# Designing a minibinder for Arabidopsis NifU-like protein 4

The binder covers a mostly helical surface of mitochondrial NifU-like protein 4 from Arabidopsis thaliana, where hydrophobic side chains lie alongside charged residues and a proline-containing loop. The binder has 69 residues and meets this surface with two helices. All structures and binding effects described here are computed, not measured.

Target sequence: LNSRTKDSALPSLNSSLLAQKWNFLGGQRRTMFIQTQSTPNPSSLMFYPGKPVMEVGSADFPNVRSALGSPLAKSIYSIDGVVRVFFGSDFVTVTKSDDVSWDILKPEIFAAVMDFYSSGQPLFLDSQAAAAKDTAISEDDSETVAMIKELLETRIRPAVQDDGGDIEYCGFDPESGIVKLRMQGACSGCPSSSVTLKSGIENMLMHYVSEVKGVEQEFDGEDEEGTLSGEMRVE

Starting binder: SELEEMLRDEYRQVRRFLLRLFGPPIRELRAEGDTPANRREIAALRDMFDNNMENVGRMLLRELEAARQ

Each variant changes the best design so far and is compared with it.

## 1. A44E

Binder Ala44, on helix 2, only grazes target His207. Does A44E leave binding better or worse?

Prediction: Neither; binding looks about equal, and the change is not kept. The glutamate rests against His207, apparently adding little.

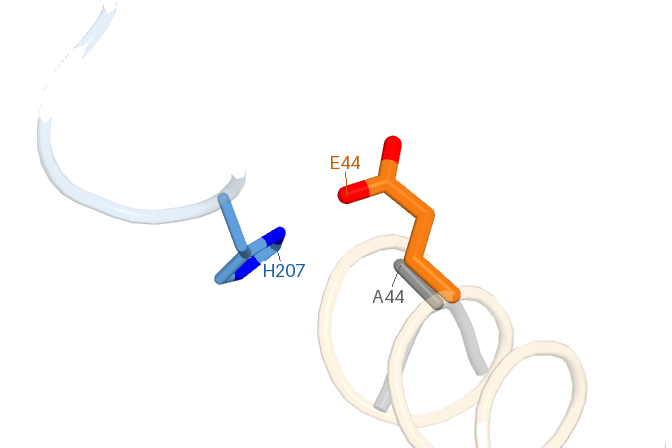
A44E beside target His207, with the old side chain gray, the new one orange and target residues blue. The close-ups each come from a single predicted structure, whose polar contacts are dashed; a bond that most other predictions lack is treated as absent in the text.

## 2. P25E

Binder Pro25, on helix 1, lies against target Arg155. Can P25E be made without losing binding?

Prediction: No, binding likely drops, so proline stays. The glutamate forms a salt bridge with target Arg155, hydrogen-bonds to Tyr208 and touches Met204. However, binder Arg20 loses its salt bridge to target Asp162, and such losses may outweigh the gains.

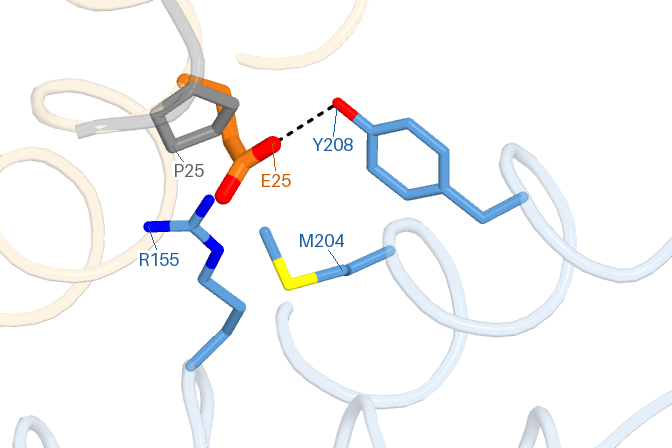
P25E with target Arg155, Met204 and Tyr208.

## 3. Q13Y, M48N, V56S

Binder Gln13, on helix 1, meets target loop residues Ser38, Thr39 and Pro40. On helix 2, Met48 touches target Asn203 and His207, and Val56 touches target Thr196. How should this variant rank?

Prediction: Below the starting design, which stands. Binder Tyr13 still reaches the loop, but Asn48 loses target His207 and Ser56 hardly reaches Thr196. Lost packing or tyrosine's bulk could be responsible.

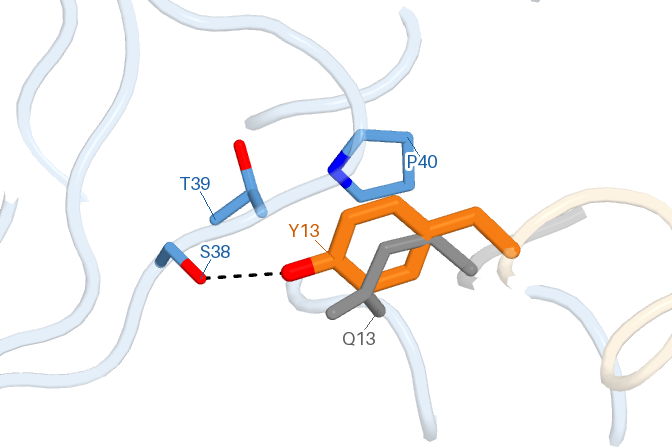
Q13Y with target Ser38, Thr39 and Pro40.

## 4. L45F

Binder Leu45, on helix 2, rests on target Tyr208. Does L45F make the binder stickier?

Prediction: Yes, it is modelled as stickier, and L45F is carried forward. Phenylalanine contacts both target His207 and Tyr208, so its broad ring probably covers this aromatic pair better than leucine does.

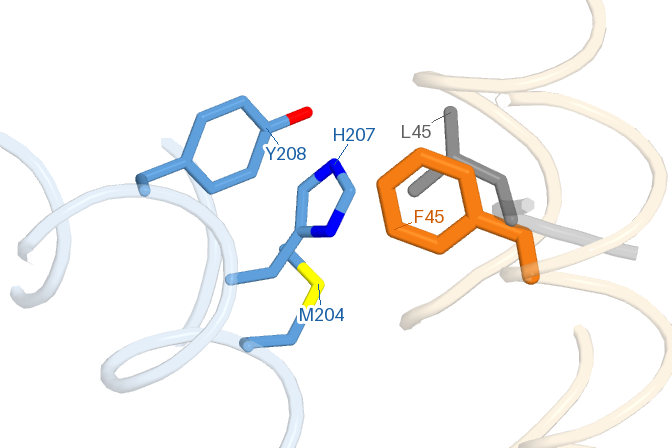
L45F with target Met204, His207 and Tyr208.

## 5. R20K, E41R, N52L

Binder Arg20, on helix 1, forms salt bridges with target Asp162 and Asp163. On helix 2, Glu41 hydrogen-bonds to target His207, and Asn52 to target Ser199 and Asn203. Is this a gain-of-binding variant?

Prediction: No, it is expected to lose binding and is set aside. Binder Lys20 bridges only to target Asp163, Arg41 has no stable contact, and the Leu52 side chain cannot hydrogen-bond. Any of these polar losses could matter.

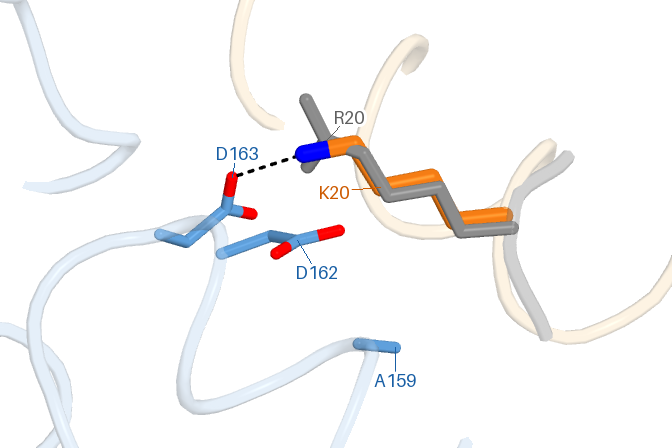
R20K with target Ala159, Asp162 and Asp163.

## 6. E5A, D9E, V56H

On helix 1, binder Glu5 makes no lasting contact and Asp9 brushes target Ser38. Binder Val56 sits against target Thr196. Does this variant hold on as well as before?

Prediction: Yes, and slightly better as modelled, so all three changes are kept. Binder Glu9 hydrogen-bonds to target Ser38, while binder His56 hydrogen-bonds to target Thr196 and touches Ser192. Longer reach toward these hydroxyl-bearing residues may help, though no change is tested alone.

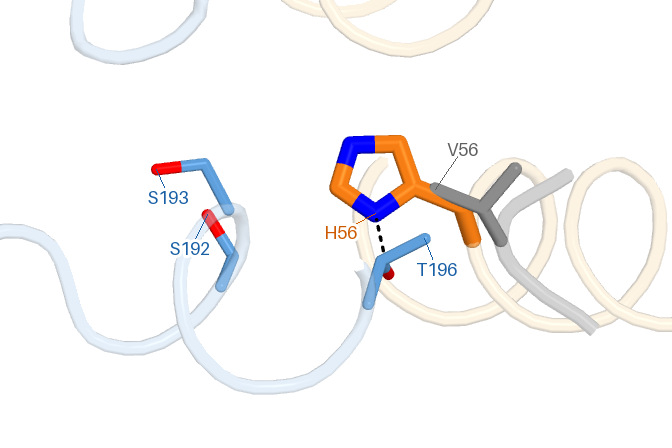
V56H with target Ser192, Ser193 and Thr196.

## 7. E9Q, V14I, F45Q

Binder Glu9 bonds to target Ser38, Val14 on helix 1 meets target Ser193 and Thr196, and Phe45 covers target His207 and Tyr208. Do these changes leave binding better or worse?

Prediction: Neither; computed binding is about equal, and none is kept. Binder Gln9 loses its contact, Ile14 keeps valine's partners, and Gln45 hydrogen-bonds to target Tyr208. That bond may offset the missing ring.

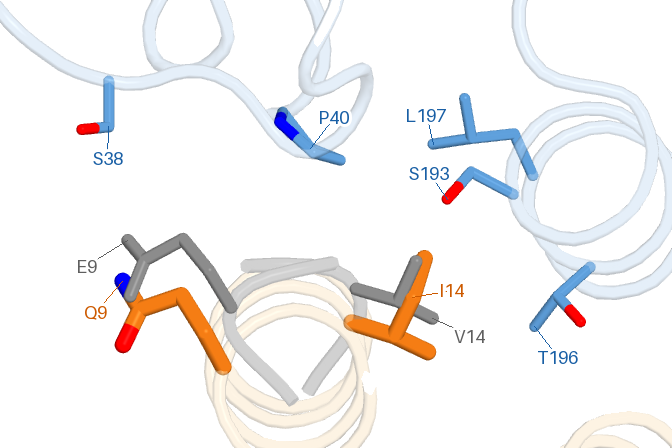
V14I and E9Q with target Ser38, Pro40, Ser193, Thr196 and Leu197.

## 8. Q13L, F17R, L21Q

Along binder helix 1, Gln13 meets the target loop, Phe17 nestles among target Ala159, Val160, Asp163 and Leu197, and Leu21 contacts target Ile156, Gly200 and Met204. Can these changes be made without losing binding?

Prediction: No, predicted binding drops sharply, and the variant is discarded. The binder docks differently, with its Arg17 pairing with target Asp80 and Asp99, its Gln21 bonding to the backbone of target Val82, and its Leu13 grazing Asp99. Making two hydrophobic residues polar probably removes the anchor for the original site.

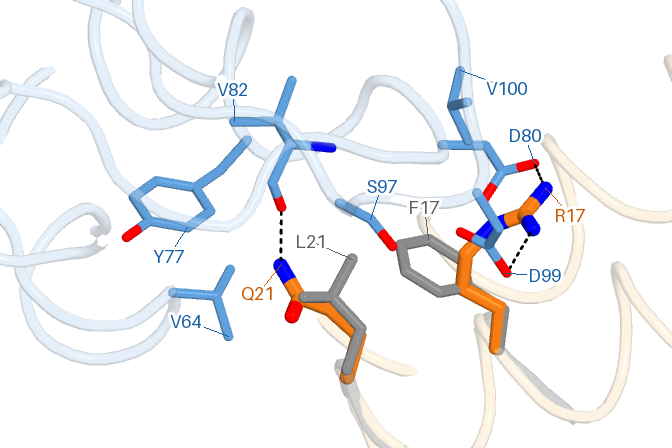
F17R and L21Q, with the earlier binder overlaid on this variant's pose, near target Asp80, Val82, Asp99 and Val100.

## 9. Q13G, E63R

Binder Gln13 lies against target Ser38, Thr39 and Pro40, while Glu63, on helix 2, skims target Ser192. Where should this variant rank?

Prediction: Above the best design so far, and both changes are carried forward. Neither new residue makes much contact, but binder Arg16 now hydrogen-bonds to target Ser38, and binder Glu9 rests on target Pro42. Glycine may let the loop settle closer, although a contribution from E63R cannot be excluded.

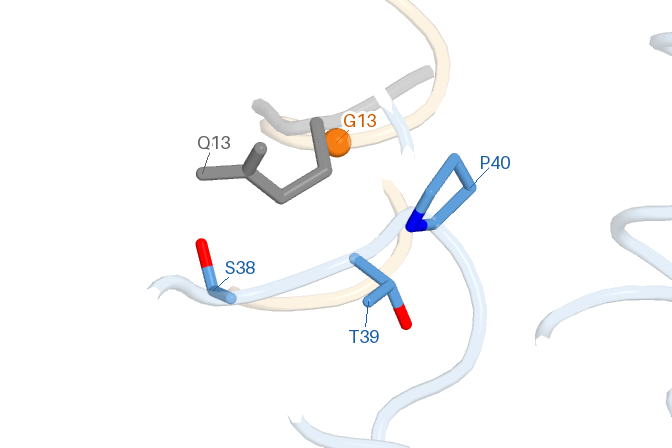
Q13G with target Ser38, Thr39 and Pro40.

## 10. E9H

Binder Glu9 touches target Pro42. Does E9H make the binder stickier?

Prediction: No, it is modelled as less sticky, so glutamate stays. Histidine keeps that contact and bonds to the backbone of target Thr39. Binder Arg16 loses a hydrogen bond to target Ser38, which may be the more valuable one.

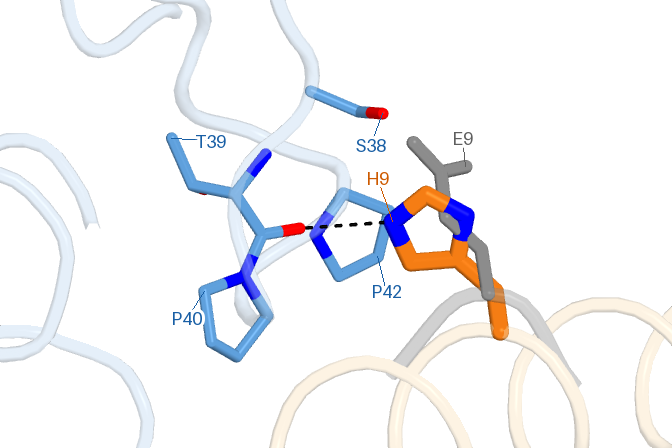
E9H with target Ser38, Thr39, Pro40 and Pro42.

## 11. E10V, R20Y, H56S

Binder Glu10, on helix 1, hydrogen-bonds to target Ser192 and the Ser193 backbone. Binder Arg20 pairs with target Asp163, and binder His56 bonds to target Thr196. Should this count as a gain-of-binding variant?

Prediction: No, a large loss is expected, and nothing is kept. Binder Val10 touches only target Pro42, Tyr20 bonds to target Arg4 but forms no salt bridge, and Ser56 scarcely reaches Thr196. Losing polar bonds at three positions together is the likely cause.

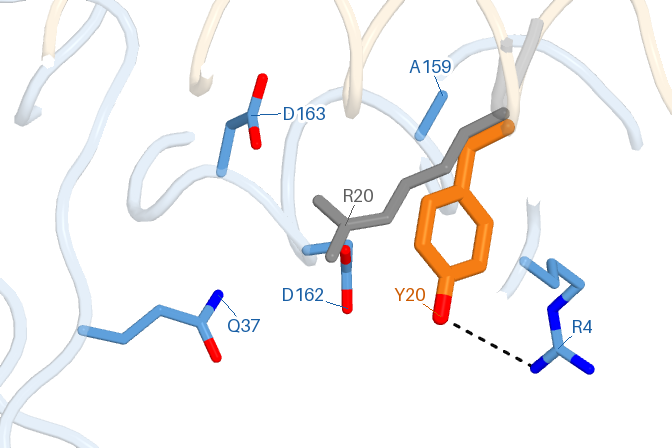
R20Y with target Arg4, Gln37, Ala159, Asp162 and Asp163.

## 12. L21T

Binder Leu21 fits against target Ile156, Ala159, Gly200 and Met204. Does the L21T variant hold on as well as before?

Prediction: No, it is predicted to hold less well, so leucine stays. Threonine reaches only Met204, and binder Arg16 loses its bonds to target Ser38. The new side chain is probably too short and polar for this hydrophobic patch.

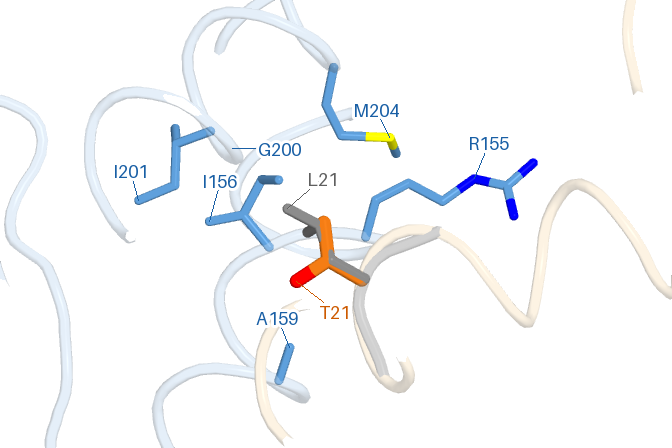
L21T with target Ile156, Ala159, Gly200 and Met204.

## 13. G13Y

Binder Gly13 makes only glancing contact with target Thr39, Pro40 and Asp163. Does G13Y leave binding better or worse?

Prediction: Worse as computed, so glycine stays. Tyrosine contacts target Pro40, Asp163, Ser193 and Leu197, but binder Glu9 and Glu10 both lose target Pro42. The ring may wedge the helix away from the loop.

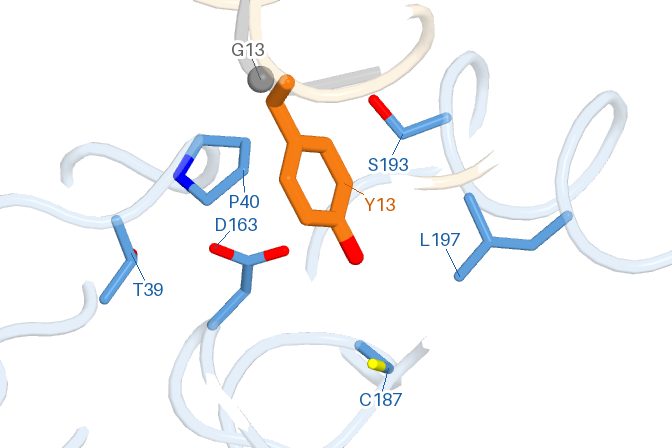
G13Y with target Pro40, Asp163, Ser193 and Leu197.

## 14. N38T, A44E, M48F

On binder helix 2, Asn38 and Ala44 have no consistent contacts, while Met48 touches target Asn203 and His207. Can these changes be made without losing binding?

Prediction: Yes, binding is expected to hold steady, though without a gain they are not adopted. Binder Thr38 stays clear of the target, Glu44 hydrogen-bonds to target His207, and Phe48 keeps methionine's partners. These positions seem to allow some variation.

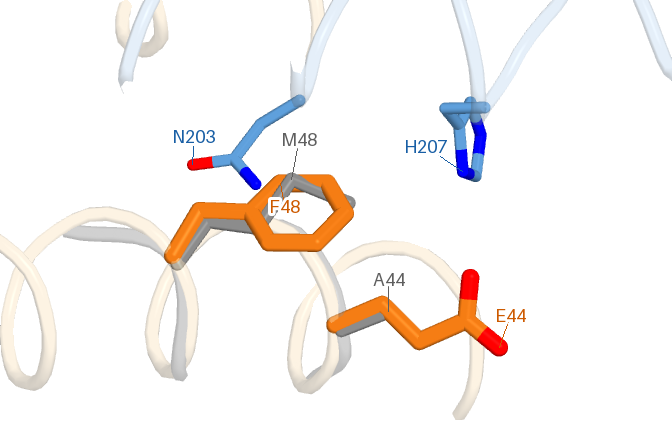
M48F and A44E with target Asn203 and His207.

## What this target wants from a binder

The best design overall carries E5A, D9E, Q13G, L45F, V56H and E63R. It is predicted to bind far better than the start, with a confidently modelled interface.

Final binder: SELEAMLREEYRGVRRFLLRLFGPPIRELRAEGDTPANRREIAAFRDMFDNNMENHGRMLLRRLEAARQ

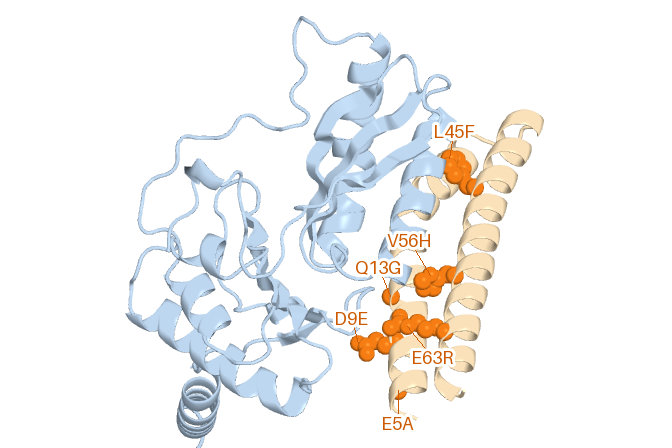
The whole final complex, with the target pale blue, the binder pale orange and side chains that differ from the start as orange spheres.

The predictions favor a hydrophobic center, with binder Phe17 and Leu21 covering target Ile156, Val160, Leu197 and Met204. Around it they favor polar side chains that reach their partners: binder Arg20 for target Asp162 and Asp163, Glu10 for target Ser192, His56 for target Thr196, Glu41 for target His207, and Asn52 for target Ser199 and Asn203. Except for Leu21, these preferences rest on grouped changes.

Beside the target loop, the predictions favor glycine at binder position 13 and glutamate over histidine at 9. At binder position 45, phenylalanine outranks leucine, although a variant containing glutamine holds level.

They disfavor polar replacements in the hydrophobic center, glutamate at binder position 25 and a bulky ring at 13. Even a side chain that adds contacts can lower predicted binding when other residues lose theirs.